# Side-chain changes in a minibinder for N-acetyltransferase ats1

The target is N-acetyltransferase ats1: METRIRPAEPTDIPALLAFVRELAEYERAVEEATATPEQFAAVLFPTDGAPTAYGHVAEVRVAGGEWEAAGMALWFLSFSTWTGTNGIWLEDLYVREQWRGLGLGQALLQALAEICVDRGYHRLEWWVLDWNEPSIGFYRSIGAEAMDEWTRFRLDGRALESLGQ

The starting minibinder: RRYTREELIEEFLKALAAFEAEEIAKGATPDNIPYEDHVLVLEDDDKRYYVFLDMGKIWIIAVAK

A model of the two together, with the target as the first chain:
Amino acid sequence: METRIRPAEPTDIPALLAFVRELAEYERAVEEATATPEQFAAVLFPTDGAPTAYGHVAEVRVAGGEWEAAGMALWFLSFSTWTGTNGIWLEDLYVREQWRGLGLGQALLQALAEICVDRGYHRLEWWVLDWNEPSIGFYRSIGAEAMDEWTRFRLDGRALESLGQ
Amino acid sequence: RRYTREELIEEFLKALAAFEAEEIAKGATPDNIPYEDHVLVLEDDDKRYYVFLDMGKIWIIAVAK
Repeated sequence: METRIRPAEPTDIPALLAFVRELAEYERAVEEATATPEQFAAVLFPTDGAPTAYGHVAEVRVAGGEWEAAGMALWFLSFSTWTGTNGIWLEDLYVREQWRGLGLGQALLQALAEICVDRGYHRLEWWVLDWNEPSIGFYRSIGAEAMDEWTRFRLDGRALESLGQ
Repeated sequence: RRYTREELIEEFLKALAAFEAEEIAKGATPDNIPYEDHVLVLEDDDKRYYVFLDMGKIWIIAVAK
């Protein structure tokens, strides 16, 4: 069994969307996973300007076989006004159930951490649903800390439209 | 040379039929053919195209070269 992590490419769009939908199902929010291939292409692989989000793919291969997508990390740059530095915000980290136990989740996080070290970014951040104890346990095992002093607010739908008029 | 939308769809359907035939020759049943994993890549003078199925629809993603 061989494994690797690589940056996402346009041929990965179908797999990335499948993973997003699978993750949404696990998080009990599948009806909210409505992104289209064109929306992903515009963000990850724009024809103009820099990408506004990025992806990495975890792949597996049985000896003599073809590489198969097994998981992903979708992320974008954050910025801290206090330190004046970028960091990485991890939007999705997902490994398909059949491929768990091979260290792919950690390898995906390691790839992002390597980017942070190479570029001088000072943190790698994400959130997790608070009922997701297995994931929280994993994150703590690699040294991540919960930042529970901050309350998240969201403005969306009609309220957002009314305020932005 | 520039592909039209109709030409891209036609090429994709041909590629998909060939893919299906290969899978059946390998022993796949129609219910087990992973159509949504197949991505056709084509180029013309200006663009590279990625054509695939997603959620029952054919999508064409065009990227400047």

All structures and binding changes described here are computational predictions, not experimental observations.

## Step 1: I to V at position 61

Q: With the starting design as the template, what follows from mutating I to V at position 61, on the binder's third strand?

A: The variant ranks lower, so the template stays. I61 rests against target residues P37, E38 and A41. Valine is one carbon shorter and may fill that space less well, but the variant cannot be placed reliably on the target, so its contacts are unknown.

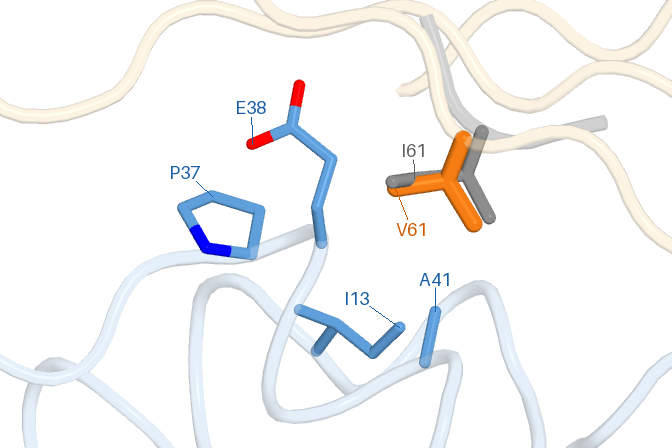
I to V at position 61, with the old side chain gray, the new one orange, and target I13, P37, E38 and A41 blue. Throughout, dashed lines are the polar contacts of just the one model drawn; the text goes by what most predictions agree on, which may be fewer bonds.

## Step 2: E to Y at position 36, V to L at position 63

Q: How does the binder fare with E to Y at loop position 36 and V to L at position 63, on the third strand?

A: The predicted gain is large, and this variant becomes the template. Binder E36 only grazes target P14, whereas Y36 lies across the target's helical residues P14, A15 and A18 and hydrogen bonds to its R96. Binder position 63 trades a faint contact with target T47 for packing against target P10. Both mutations plausibly bury more nonpolar surface, but their shares of the gain cannot be separated.

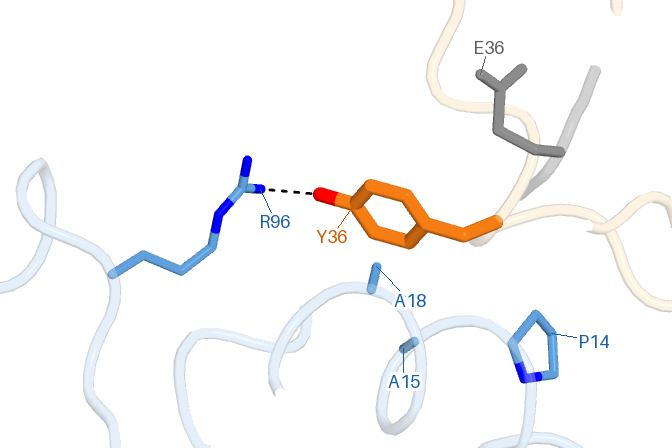
E to Y at position 36, beside target P14, A15, A18 and R96.

## Step 3: Y to R at position 36, I to F at position 61

Q: What happens when Y to R at position 36 accompanies I to F at position 61?

A: Predicted binding is far weaker, and neither mutation is kept. Binder R36 still meets target P14 and A18, but loses A15 and the hydrogen bond to R96, whose positive charge probably repels it. Binder F61 adds target P10 and I13 to its contacts. Elsewhere, the binder's F52, D54 and W59 lose target I13, P37 and T36 respectively, while its L63 gains F45 and its A64 gains T47. Repulsion and crowding may both contribute.

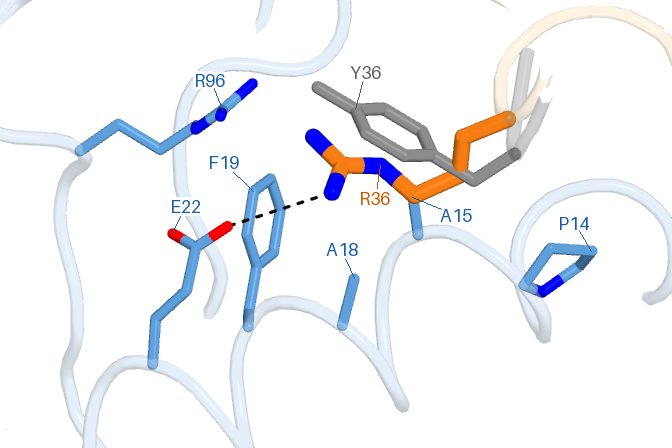
Y to R at position 36, with target P14, A15, A18, F19, E22 and R96.

## Step 4: A to P at position 64

Q: What is the effect of A to P at position 64, in the loop at the binder's C-terminal end?

A: The design ranks higher, and P64 joins the template. Alanine hardly reaches T47 in a target loop, while proline settles against it. The ring offers more nonpolar surface and restricts the backbone, which may hold this end of the binder in place.

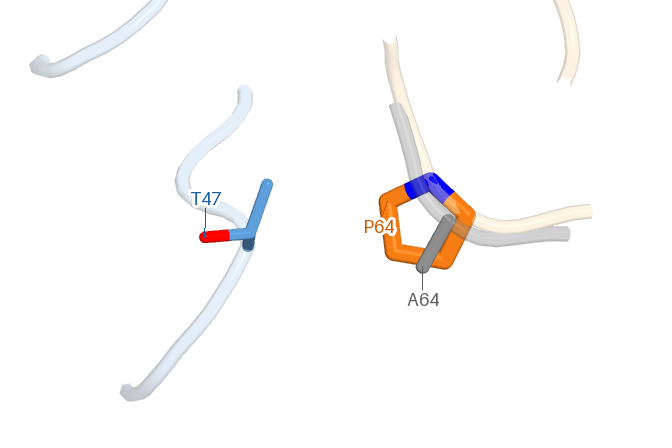
A to P at position 64, next to target T47.

## Step 5: D to A at position 37

Q: How does D to A at position 37, in a binder loop, compare with the template?

A: It brings a predicted gain and is carried forward. Neither side chain keeps a lasting contact with the target, so contacts do not explain the result. Removing a charge might influence the loop that carries binder Y36, but that is conjecture.

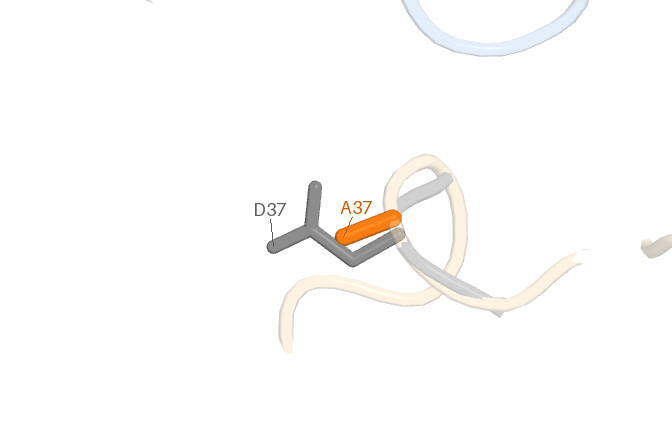
D to A at position 37, with no target residue near enough to draw.

## Step 6: Y to I at position 36, D to I at position 54

Q: What comes of pairing Y to I at position 36 with D to I at position 54, on the binder's second strand?

A: The pair ranks lower and is set aside. Binder I36 preserves the packing with target P14, A15 and A18, but its side chain cannot hydrogen bond to R96. Binder D54 forms a salt bridge with target R21 and touches P37; I54 meets target P14 and L17 instead. Nonpolar contact apparently fails to repay the lost polar interactions, though either mutation could be responsible.

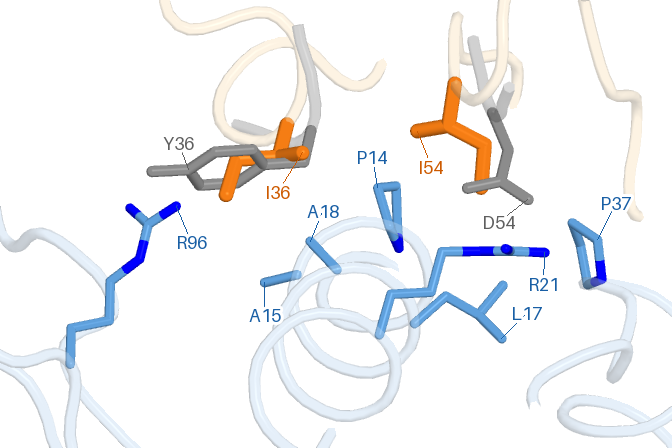
Y to I at position 36 and D to I at position 54, among target P14, A15, L17, A18, R21, P37 and R96.

## Step 7: Y to E at position 50

Q: Where does the design rank with Y to E at position 50, on the second strand?

A: It ranks far lower, so Y50 stays. The tyrosine sits against target P10 and T11. Glutamate reaches both and even hydrogen bonds to the T11 backbone, but binder I61 loses target A41. A likely reading is that the new bond cannot offset removing a broad ring and partly shielding a charge from water.

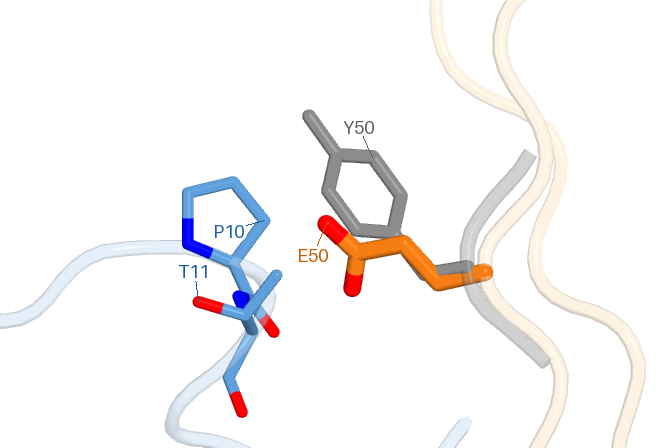
Y to E at position 50, against target P10 and T11.

## Step 8: I to F at position 61

Q: What does I to F at position 61 do on its own?

A: Predicted binding is weaker, and the template keeps isoleucine. The ring retains target A41 and reaches P10, I13 and F45, but gives up P37 and E38. Binder L63 also loses target P10. The larger side chain seems to find new partners at the expense of a better fit.

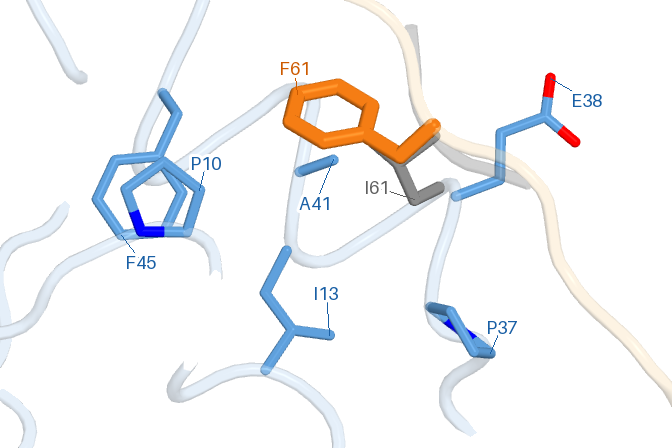
I to F at position 61, amid target P10, I13, P37, E38, A41 and F45.

## Step 9: Y to L at position 36, Y to H at position 50

Q: How do Y to L at position 36 and Y to H at position 50 perform together?

A: They give a predicted loss, and both tyrosines remain. Binder L36 covers target P14, A15 and A18 without the hydrogen bond to R96. The smaller ring of binder H50 holds target P10 but loses T11. Each mutation removes an interaction, and this step cannot say which matters more.

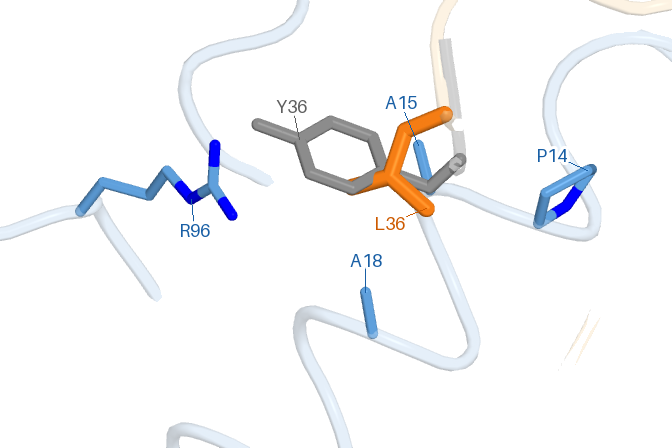
Y to L at position 36, facing target P14, A15, A18 and R96.

## Step 10: I to H at position 61

Q: What results from I to H at position 61?

A: A large predicted loss results, leaving the template unchanged. Histidine keeps target A41 and hydrogen bonds to the backbone of target F45, while binder L63 picks up T47. However, position 61 no longer meets target P37 and E38. A polar ring appears to be a poor substitute for branched hydrocarbon against this helix.

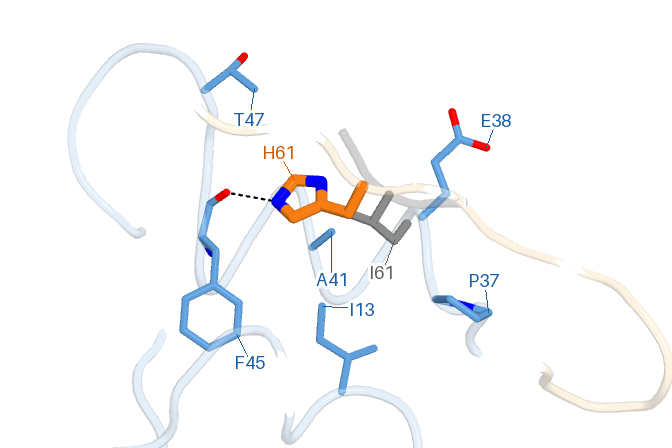
I to H at position 61, with target I13, P37, E38, A41, F45 and T47.

## Step 11: V to N at position 39

Q: How does the binder respond to V to N at loop position 39?

A: It ranks lower, and valine is retained. V39 nestles against target T11 and P14. Asparagine stays with T11 and hydrogen bonds to its backbone, but loses P14. Nonpolar contact with that proline is probably worth more than the added bond.

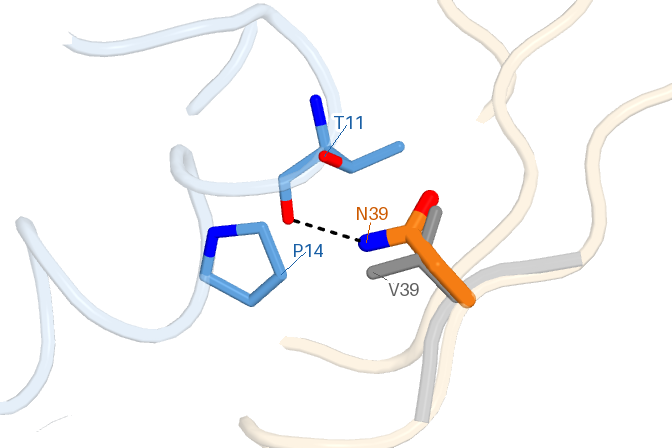
V to N at position 39, near target T11 and P14.

## Step 12: I to P at position 61, L to I at position 63

Q: What if the third strand carries both I to P at position 61 and L to I at position 63?

A: Predicted binding is much weaker, and both mutations are dropped. Binder P61 loses target P37 and E38 and only brushes A41, while binder I63 keeps target P10 and adds A41. Proline lacks the backbone NH used in strand pairing, making it the likelier cause, although neither mutation is tested alone.

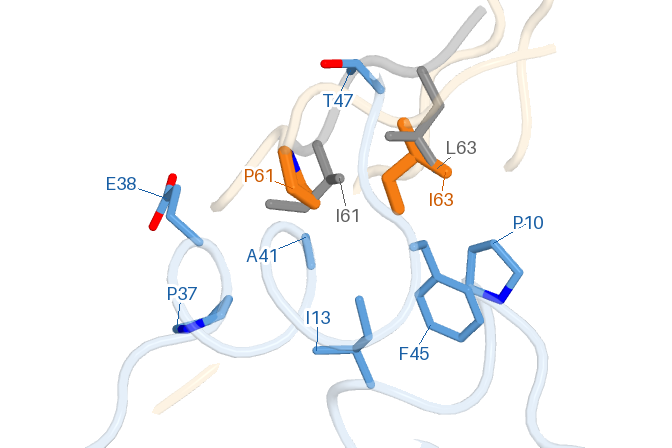
L to I at position 63 and I to P at position 61, with target P10, I13, P37, E38, A41, F45 and T47.

## Step 13: V to H at position 39

Q: Where does V to H at position 39 place the design?

A: It ranks far lower than the template and is discarded. Histidine touches target T11 but, like asparagine, loses P14, and it makes no compensating hydrogen bond. Its ring may be too bulky or too polar for the space valine occupies.

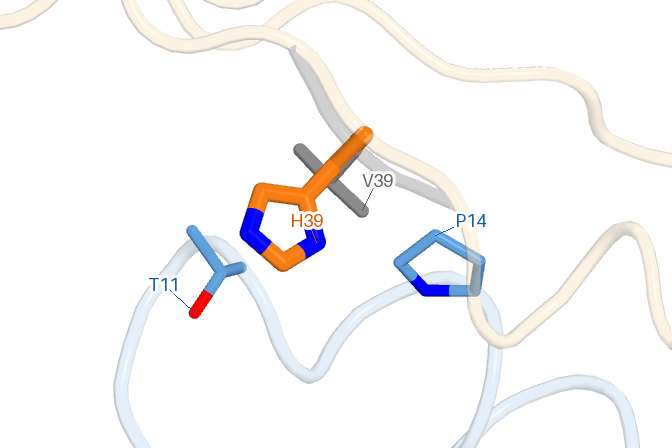
V to H at position 39, beside target T11 and P14.

## Step 14: I to Y at position 61

Q: What is the outcome of I to Y at position 61?

A: The outcome is a predicted loss, so I61 remains. Tyrosine contacts target A41 and hydrogen bonds to the backbones of A41 and F45, but leaves P37 and E38. Binder W59 also loses target E38, and binder L63 loses target P10. As with phenylalanine, a large ring seems to unsettle the surrounding packing.

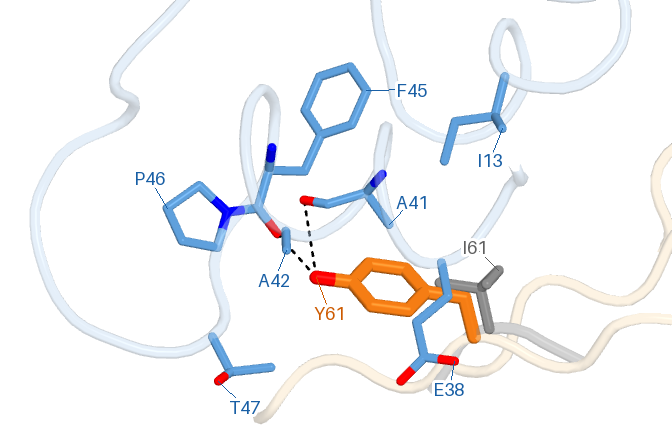
I to Y at position 61, among target I13, E38, A41, A42, F45, P46 and T47.

## Step 15: R to K at position 2, N to D at position 32

Q: What do R to K at position 2 and N to D at position 32, both in binder loops, do to the ranking?

A: Predicted binding is essentially unchanged, and the template stays as it is. Neither position engages the target consistently, before or after, which fits the neutral result.

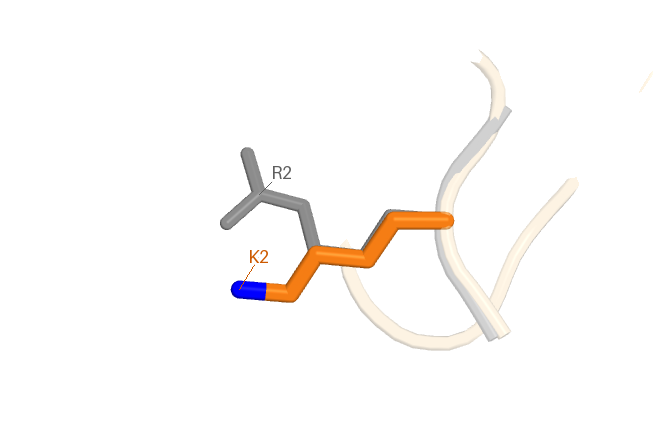
R to K at position 2, with no target residue within drawing range.

## Step 16: V to Y at position 39

Q: How does V to Y at position 39 fare?

A: The predicted loss is large, and the mutation is not kept. Tyrosine contacts target T11 but misses P14, as asparagine and histidine do. Both rings cost more than asparagine, suggesting that size matters here alongside nonpolar character.

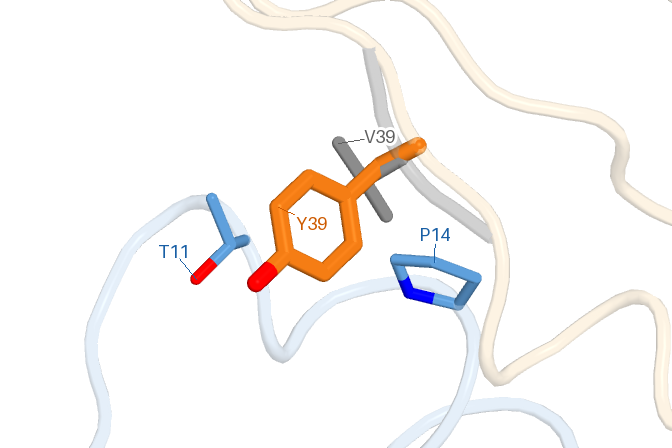
V to Y at position 39, alongside target T11 and P14.

## The resulting design and what the target favors

The best design carries E to Y at position 36, D to A at position 37, V to L at position 63 and A to P at position 64. It ranks far higher than the start, and its interface is predicted with confidence.

Its sequence: RRYTREELIEEFLKALAAFEAEEIAKGATPDNIPYYAHVLVLEDDDKRYYVFLDMGKIWIIALPK

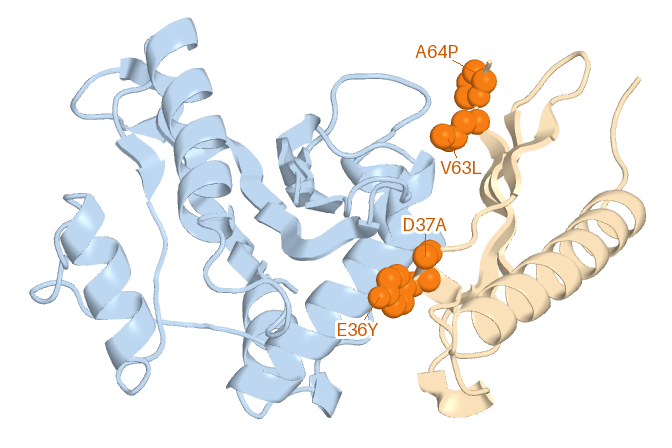
The whole final complex, with the target pale blue, the binder pale orange and side chains that differ from the start as orange spheres.

The predictions favor close nonpolar packing on the target's helices, supported by polar partners for its arginines. Tyrosine at binder position 36 supplies both, covering target P14, A15 and A18 while bonding to R96. Compact valine at position 39 suits target T11 and P14, and tyrosine at position 50 suits target P10 and T11. Aspartate at position 54 pairs with target R21, although its replacement is only tested alongside another mutation.

At binder position 61, isoleucine against target P37, E38 and A41 outranks every alternative tried. The binder's L63 and P64 extend the packing to target P10 and T47, and its A37 is favored over aspartate without a steady contact. Binder F52, M55 and W59 also line the interface, but their preferences are untested.

The predictions disfavor rings or polar side chains at binder positions 39 and 61, a shorter side chain at 61, and glutamate at 50. Paired mutations also caution against a positive charge near target R96 and proline within the third strand. Every variant that adds a hydrogen bond to the target's backbone also loses some packing and ranks lower, so the predictions favor preserving the nonpolar fit first.